Designing a minibinder against a D-alanyl-D-alanine carboxypeptidase

The starting design was a helical minibinder of 84 residues that laid its second and third helices against a D-alanyl-D-alanine carboxypeptidase from Hydrogenophilaceae. Nothing was tested at the bench: all structures and effects on binding were a model's predictions.

Target sequence: MAMMQVIRRVAVGFLLGMWLSFAHAAGPGVRSEAYLAVDAQTLAVLAQHGNPEEPRPIASITKLLTALVVLDAQQPLDERITITHADYDRIKGTRSPLSAGTQLTRSEALKVALMASDNRAAMALARHYPGGQAAFVRAMNVKAKMLGMRHSRFVDPAGLSPENVASMADLVRLVRAAYQHPLIRDYSTQEETVVRTRSGLVRFRSTNALVRNDSMPVALQKTGYTREAGRCLALVTPVKGRPTIFVLLNSWGKYTRIADAKRLRYWLETGKPLPARAQQGGRRTG

Starting design: MTGEERAELERNKREIKAEFEALLKRKELTAAEFDAILERFYEQYFKKIENEEQRQELWLFAHRNMRMVSQMIKEQRERRRAAA

A model of the two together, with the target as the first chain:
Amino acid sequence: MAMMQVIRRVAVGFLLGMWLSFAHAAGPGVRSEAYLAVDAQTLAVLAQHGNPEEPRPIASITKLLTALVVLDAQQPLDERITITHADYDRIKGTRSPLSAGTQLTRSEALKVALMASDNRAAMALARHYPGGQAAFVRAMNVKAKMLGMRHSRFVDPAGLSPENVASMADLVRLVRAAYQHPLIRDYSTQEETVVRTRSGLVRFRSTNALVRNDSMPVALQKTGYTREAGRCLALVTPVKGRPTIFVLLNSWGKYTRIADAKRLRYWLETGKPLPARAQQGGRRTG
Amino acid sequence: MTGEERAELERNKREIKAEFEALLKRKELTAAEFDAILERFYEQYFKKIENEEQRQELWLFAHRNMRMVSQMIKEQRERRRAAA
């Protein structure tokens, strides 16, 4: 009697596991070159494509590590910092409305670095660290080592250099650490903010359409793009009520990583590919 | 955190502080020398810590001390440039 009940329960569990495996084998339809989805608490891998230990250029996903070092430094967030020409992007020539002479708080600089991916803000944060940018980059690499990011290396605080590399597994470790900070969750998911510059008030908007259009829940995010890295996205989103880390690297096309995040989440929730109609942006009712 | 983990944490803080205090007395310390010392710190104090709270608390303590040495290295370099 008891042996028959155990056999039936094992058989049911096996059949359910086969069903779930078959659903995952159908695939989420993600177009990014590499991706990884991981339960934020257990670190269980829920979906994967590509070598999770391969170092890749990560572009502005770097700014999550920058934010961790800024917060670990425990310098006053309401202290004002000044943008100078030393903060200008001389690697890629990216622009910023933060003209030299602009003063803003460390919290404002952190917010626009995370929300709008402002490179000049990231560079200024690093320069105002004790010991300057060289000391900041040293702290970035030591922090990465403390997080167990063994396939990662950083040479600048913004992710402008292709020598800023991390593996997908290391980005999971980075995102998990960043997720512990309410400020990083809040700043990375702001839709917009206003900062006073030398030329007046400037509105910064999120680089991430998922934040702007509310088409899926996002608890933390960072976009990245350089020619070397392609379009990248790291985020935290609930999947079946559980915080889940998504890393999507080297997607092609301006909106592909946004659509890929929705495809991956839908597939993990349902076992089915995202319907074509829902891929056009989701509902806008609210 | 267990009491044993707490005792280990406080012991490691004292050892790390003593090492950083010695570095702050150096007349010259290159960035490369400091990087090698920080690699040894990882191997000696952090690599074996499994408790995340313990590791993070030790890191914040070490980070405060590391910033002081990094600032000293920058100031030493600036003094050499000014003298040239």
């Amino acid at each position: 009697m008891a042996m028959m009940q155990v056999i039936r329960r094992v058989a049911v569990g096996f059949l359910l596991g086969m069903w779930l495996s078959f659903a995952h084998a159908a695939g989420p339809g993600v177009r990014s070159e590499a991706y990884l989805a991981v339960d934020a608490q257990t670190l269980a891998v829920l979906a994967q494509h590509g070598n999770p230990e391969e170092p890749r250029p990560i572009a502005s996903i770097t700014k999550l590590l920058t934010a961790l070092v800024v917060l670990d430094a425990q310098q006053p967030l309401d202290e004002r910092i000044t943008i100078t020409h030393a903060d200008y992007d001389r690697i890629k020539g990216t622009r910023s409305p933060l003209s030299a002479g602009t003063q803003l708080t460390r919290s404002e600089a952190l917010k626009v670095a995370l929300m709008a991916s402002d490179n000049r803000a990231a560079m200024a944060l690093a320069r105002h660290y004790p010991g300057g940018q060289a000391a900041f980059v040293r702290a970035m690499n030591v922090k990465a080592k403390m997080l167990g990011m063994r396939h990662s290396r950083f040479v600048d605080p913004a992710g402008l250099s292709p020598e800023n590399v991390a593996s997908m597994a290391d980005l999971v470790r980075l995102v998990r650490a960043a997720y512990q900070h309410p400020l990083i969750r809040d700043y990375s998911t702001q839709e917009e903010t206003v900062v006073r510059t030398r030329s007046g008030l400037v509105r910064f908007r999120s680089t991430n359409a998922l934040v702007r259009n509310d088409s899926m829940p996002v608890a933390l995010q960072k976009t990245g793009y350089t020619r070397e890295a392609g379009r990248c996205l790291a985020l935290v989103t609930p999947v079946k009520g559980r915080p889940t880390i998504f890393v999507l690297l080297n997607s092609w096309g301006k909106y592909t990583r946004i659509a890929d995040a929705k495809r991956l989440r839908y597939w993990l929730e349902t076992g089915k590919p995202l319907p074509a109609r829902a891929q056009q942006g989701g509902r806008r009712t609210g | 955190m267990t009491g044993e983990e707490r005792a280990e944490l406080e012991r490691n803080k004292r050892e790390i502080k003593a090492e950083f205090e010695a570095l702050l007395k150096r007349k010259e310390l290159t960035a490369a020398e400091f990087d090698a010392i920080l690699e040894r710190f990882y191997e000696q104090y952090f690599k074996k810590i499994e408790n995340e709270e313990q590791r993070q608390e030790l890191w914040l303590f070490a980070h405060r001390n590391m910033r002081m040495v990094s600032q000293m290295i920058k100031e030493q370099r600036e003094r050499r440039r000014a003298a040239a």

On the binder's second helix, Phe34, Leu38, Tyr42 and Phe46 covered a helical strip of the target made of Arg138, Val142, Lys145 and Met146. Beside them, binder Asp35 and Glu39 formed salt bridges with target Arg138 and Lys145, respectively. On the third helix, Glu52 paired with target Arg176, Trp59 lay across target Val142, Lys143 and Met146, and His63 met target Asp72, Ala73 and Tyr129. Farther along, binder Arg67, Gln71 and Lys74 reached the target loop running from Tyr129 to Gly131.

Each trial made one substitution in the reference, the best design up to that point, and was compared with it.

1. R55V was predicted to bind far worse than the starting design. Arg55, on the binder's third helix, had only grazed target Met146, yet with valine the binder could not be placed reliably. So light a contact does not explain the loss, though valine's branching next to the backbone may have suited the helix poorly.

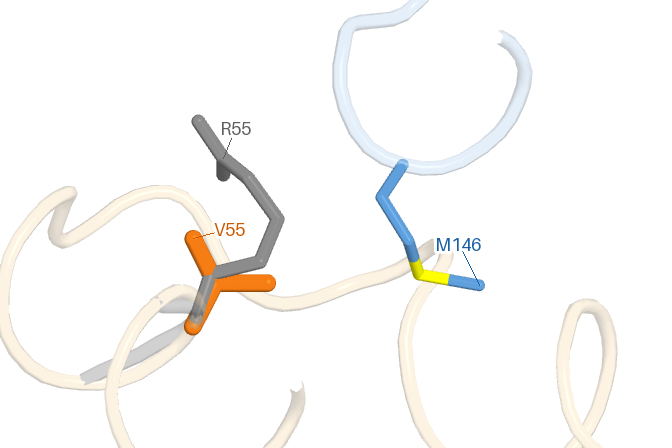
R55V overlaid on the earlier pose, with the old side chain gray, the new one orange and target Met146 blue. In every panel, a dashed line is a polar contact in that particular model; the text follows the consensus of the predictions, so the two can differ.

2. K74N, late in the third helix, was expected to hurt. The lysine had rested against target Gly131, whereas asparagine found no lasting partner, and binder Gln71 lost its hydrogen bond to the Gly131 backbone. Asparagine was probably too short to reach the loop.

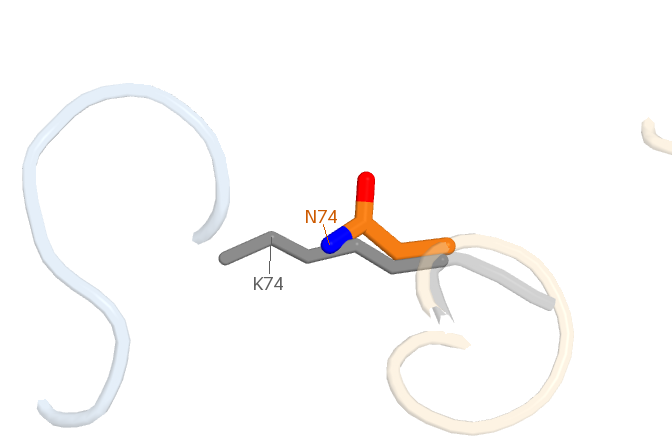
K74N, with the old binder overlaid on the new pose and no target residue near enough to draw.

3. With Q71H, the design was predicted to bind worse. Glutamine had hydrogen-bonded from the third helix to the backbone of target Gly131, but histidine only brushed that residue. A rigid ring may have been harder to aim at the backbone than a flexible amide.

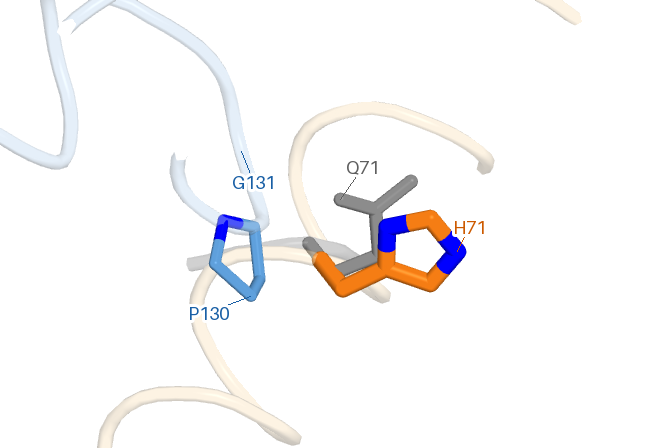
Q71H beside target Pro130 and Gly131.

4. R55H was predicted to bind better and became the reference. Histidine settled against target Met146, which arginine had only skimmed. Elsewhere, binder Met66 gained contact with target Val142, while binder Gln56 lost its hydrogen bond to target Lys143. Aromatic rings often pair well with methionine, so histidine plausibly offered a surface that neither arginine nor valine could.

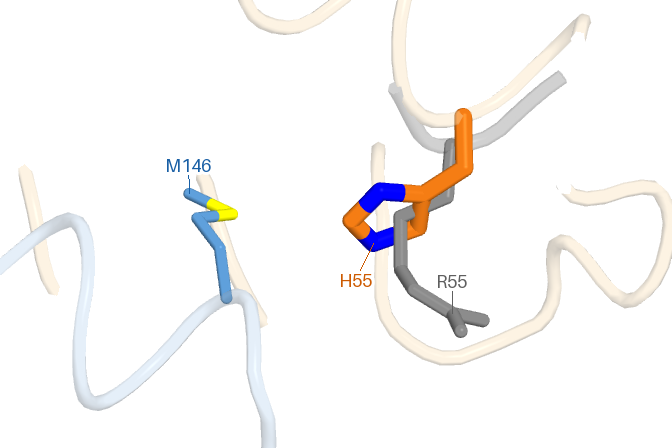
R55H beside target Met146.

5. A18V was expected to leave binding about the same and was not kept. The position lay on the binder's first helix, where neither alanine nor valine stayed in touch with the target, so the extra nonpolar bulk presumably had nothing to add to the interface.

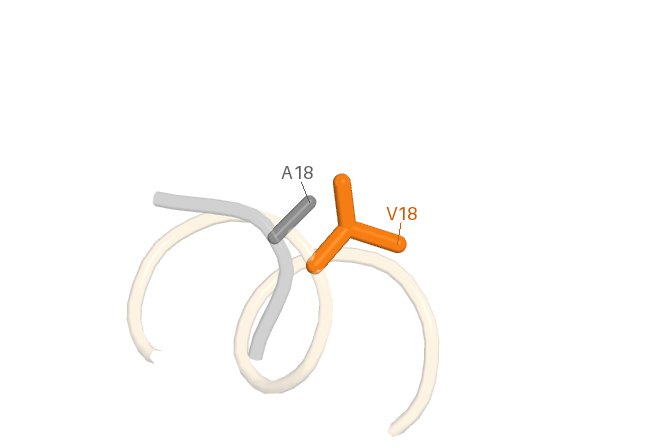
A18V, with no target residue near enough to draw.

6. The Q56Y variant was predicted to bind worse. In the reference, this third-helix glutamine made only glancing contact with target Asp72 and Lys143. Tyrosine hydrogen-bonded to Asp72 and leaned on target His181, but the binder moved. Its Glu39 gained a salt bridge to target Arg150, while its Asp35 and Leu38 let go of target Arg138. Fitting the larger ring seemingly cost more than the new contacts returned.

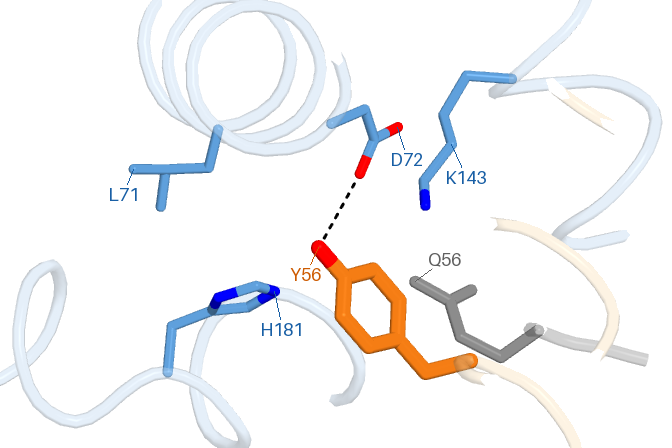
Q56Y among target Leu71, Asp72, Lys143 and His181.

7. E39Q, on the second helix, was expected to hurt greatly. Glutamate had lain along target Lys145 and formed a salt bridge with it, while neutral glutamine made only a hydrogen bond. The binder slid toward target Gly148 and Gln180, and its Phe34, Asp35 and Leu38 all parted from target Arg138. Since the two side chains are nearly the same size, the charge had probably helped hold the helix in register.

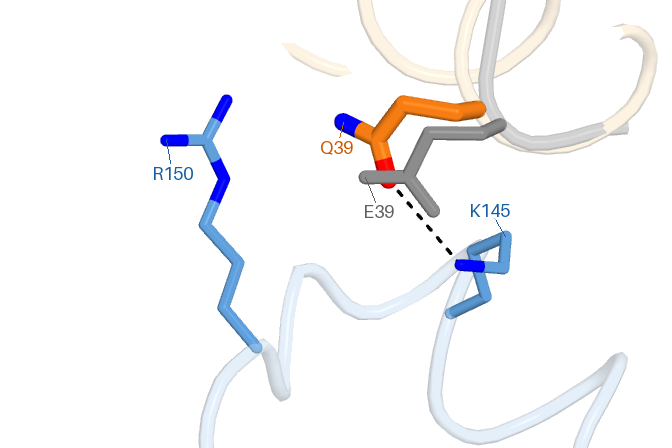
E39Q near target Lys145 and Arg150, with the old binder overlaid on the new pose.

8. With R67M, the design was predicted to bind far better, and the substitution joined R55H in the reference. Arginine had reached from the third helix to hydrogen-bond with the backbone of target Ala73 and lie against Tyr129 and Pro130. Methionine gave up that bond and nestled against Ala73, Tyr129 and Pro130. Binder Gln71 also gained contact with Pro130, although binder Met66 left target Val142 and binder Ser70 lost its hydrogen bond to target Arg138. This largely nonpolar patch likely preferred a flexible, uncharged chain to a charge that had to shed water.

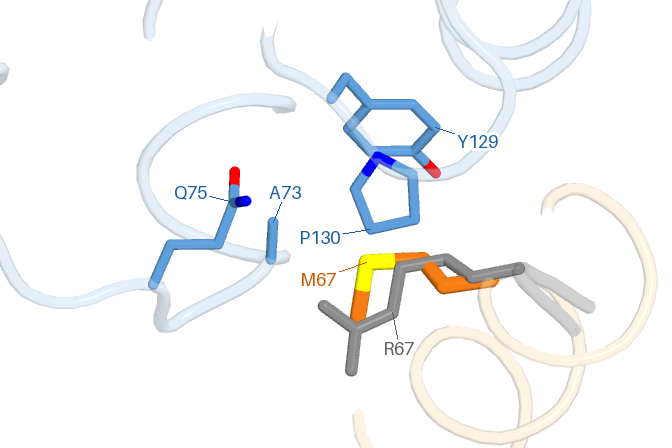
R67M among target Ala73, Gln75, Tyr129 and Pro130.

9. M67L, at the same position, was expected to hurt. Leucine still met target Ala73, Tyr129 and Pro130, so its own contacts do not explain the result. Binder His63 gained a hydrogen bond to the backbone of target Asp72, but binder Gln71 came away from Pro130. The branched side chain perhaps fitted less snugly than methionine.

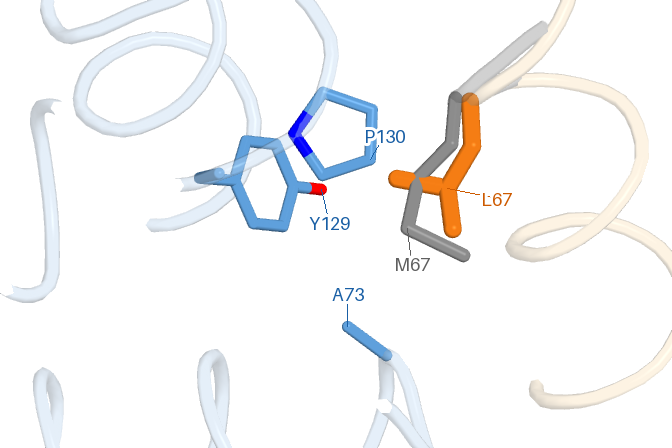
M67L beside target Ala73, Tyr129 and Pro130.

10. F34E, on the second helix, was predicted to bind far worse. Phenylalanine had lain against target Arg138, and glutamate formed a salt bridge with it instead. Despite some new contacts elsewhere, binder Leu38 lost Arg138 and binder Met66 lost target Ala139. The arginine already had a charged partner in binder Asp35, and an aromatic face covering it was apparently worth more than another acid.

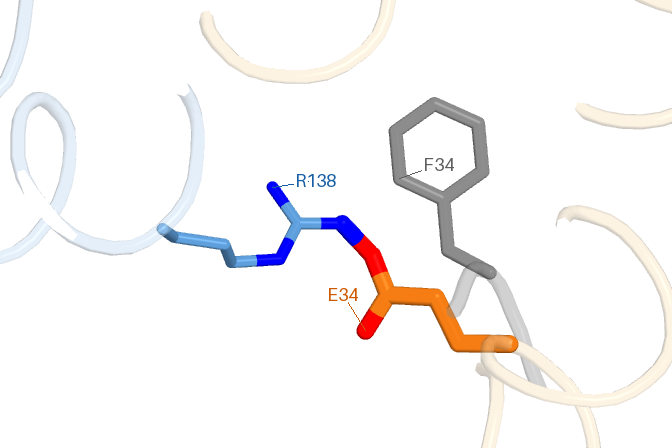
F34E beside target Arg138, with the old binder overlaid on the new pose.

11. The substitution M66T was expected to hurt. Methionine had stretched from the third helix to target Ala139, while threonine made no persistent contact. Binder His63 gained a hydrogen bond to the backbone of target Asp72, but that did not compensate. Reaching a residue as small as alanine probably required a long nonpolar side chain.

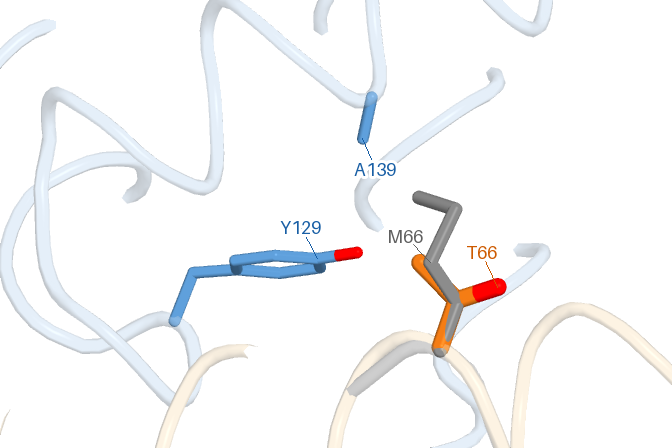
M66T near target Tyr129 and Ala139.

12. D35Q was expected to hurt severely. The salt bridge from this second-helix aspartate to target Arg138 disappeared, and the binder docked in a different arrangement, with glutamine hydrogen-bonding to target Tyr129 and touching Ala139. As with E39Q, the result suggested that a charge pair had helped set the binder's position.

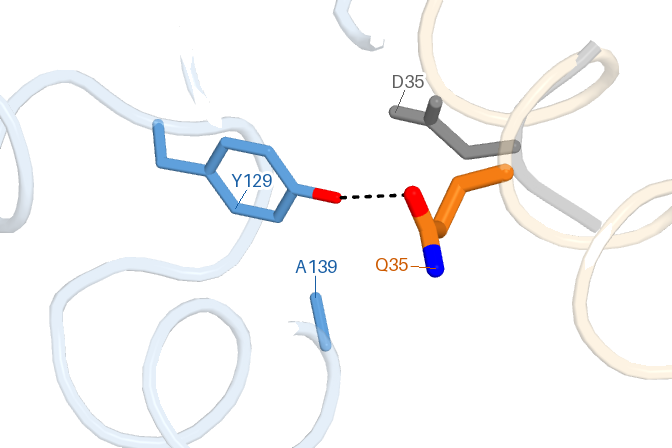
D35Q near target Tyr129 and Ala139, with the old binder overlaid on the new pose.

13. The M67W variant was predicted to bind far worse. Of methionine's target partners, tryptophan kept Pro130 but lost Ala73 and Tyr129. The binder was displaced, gaining contact with target Gly148 and Gln180 as its Phe34, Asp35 and Leu38 came off target Arg138. The double ring was probably too bulky for the patch.

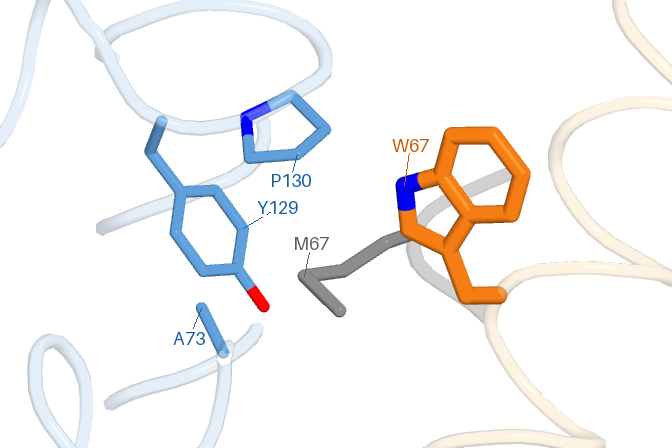
M67W beside target Ala73, Tyr129 and Pro130.

14. H63Y, in the middle of the third helix, was expected to hurt a great deal. Histidine had fitted against target Asp72, Ala73 and Tyr129, hydrogen-bonding to the last. Tyrosine kept the bond and the contact with Tyr129 but lost the others. Again the binder moved, and its Phe34, Asp35 and Leu38 lost target Arg138, suggesting that the site lacked room for the longer side chain.

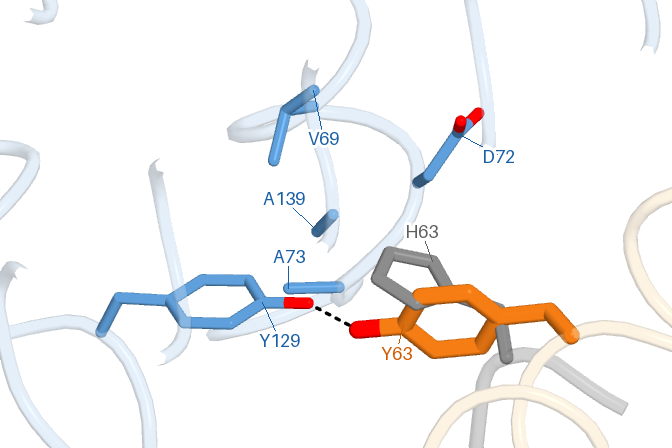
H63Y among target Val69, Asp72, Ala73, Tyr129 and Ala139.

15. With F46Q, on the second helix, the design was predicted to bind worse. Both side chains rested against target Met146, so the contacts alone do not account for the difference. A polar amide was presumably a poorer partner for methionine than an aromatic ring.

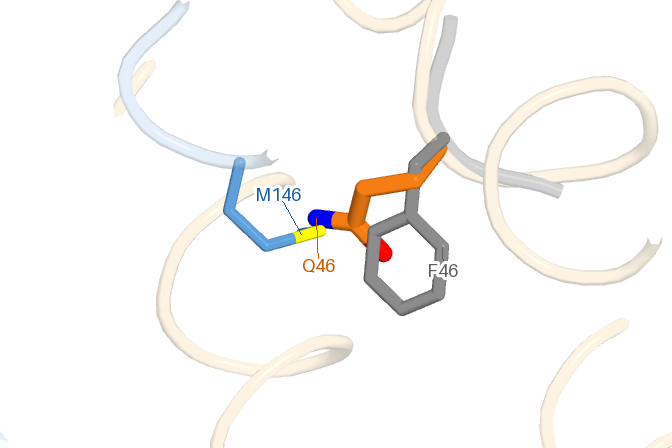
F46Q beside target Met146.

16. M67V was predicted to bind far worse. Valine reached target Pro130 but no longer Ala73 or Tyr129. Although binder His55 gained a hydrogen bond to the backbone of target Met146, binder Gln71 lost Pro130, and binder Phe34 and Leu38 lost target Arg138. Valine was likely too short to span the patch that methionine had covered.

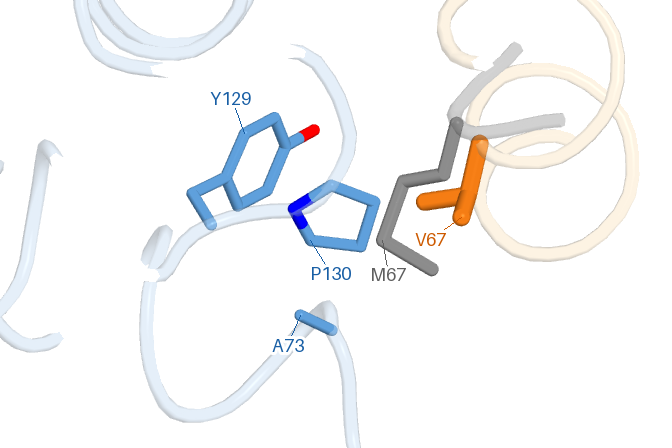
M67V beside target Ala73, Tyr129 and Pro130.

The best design overall was the reference from trial 8, carrying R55H and R67M. It was predicted to bind far better than the starting design, and its interface was modelled with confidence.

Final design: MTGEERAELERNKREIKAEFEALLKRKELTAAEFDAILERFYEQYFKKIENEEQHQELWLFAHRNMMMVSQMIKEQRERRRAAA

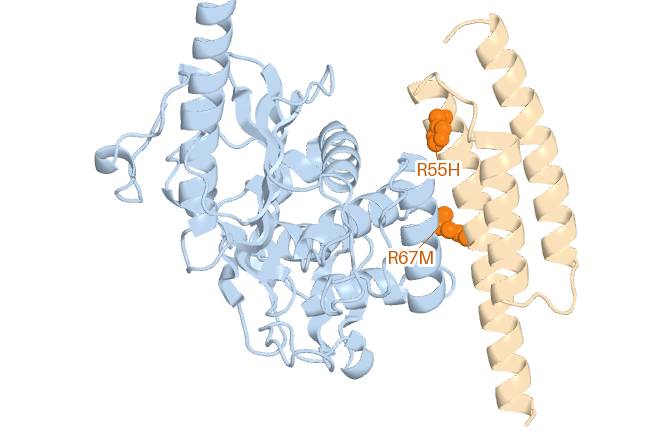
The whole final complex, with the target pale blue, the binder pale orange and the R55H and R67M side chains as orange spheres.

Against this target, the predictions favored a second helix that combined charge pairing with nonpolar cover. That meant acids at binder positions 35 and 39 for target Arg138 and Lys145, and aromatic rings at 34 and 46 for target Arg138 and Met146. On the third helix, they favored histidine at 55 against target Met146, the compact histidine at 63, and a long, unbranched, nonpolar methionine at both 66 and 67, facing target Ala139 and the patch of Ala73, Tyr129 and Pro130. The long polar side chains of binder Gln71 and Lys74 were preferred at the target's Gly131 loop. Binder Leu38, Tyr42, Glu52, Trp59 and Leu60 also carried the modelled interface, but were never varied.

The predictions argued against neutralizing either acid, making binder positions 34 or 46 polar, placing short branched residues at 55, 66 or 67, and putting large rings at 56, 63 or 67. A new local hydrogen bond or salt bridge was not enough by itself: whenever the binder's second helix lost contacts with target Arg138, the design was predicted to bind worse.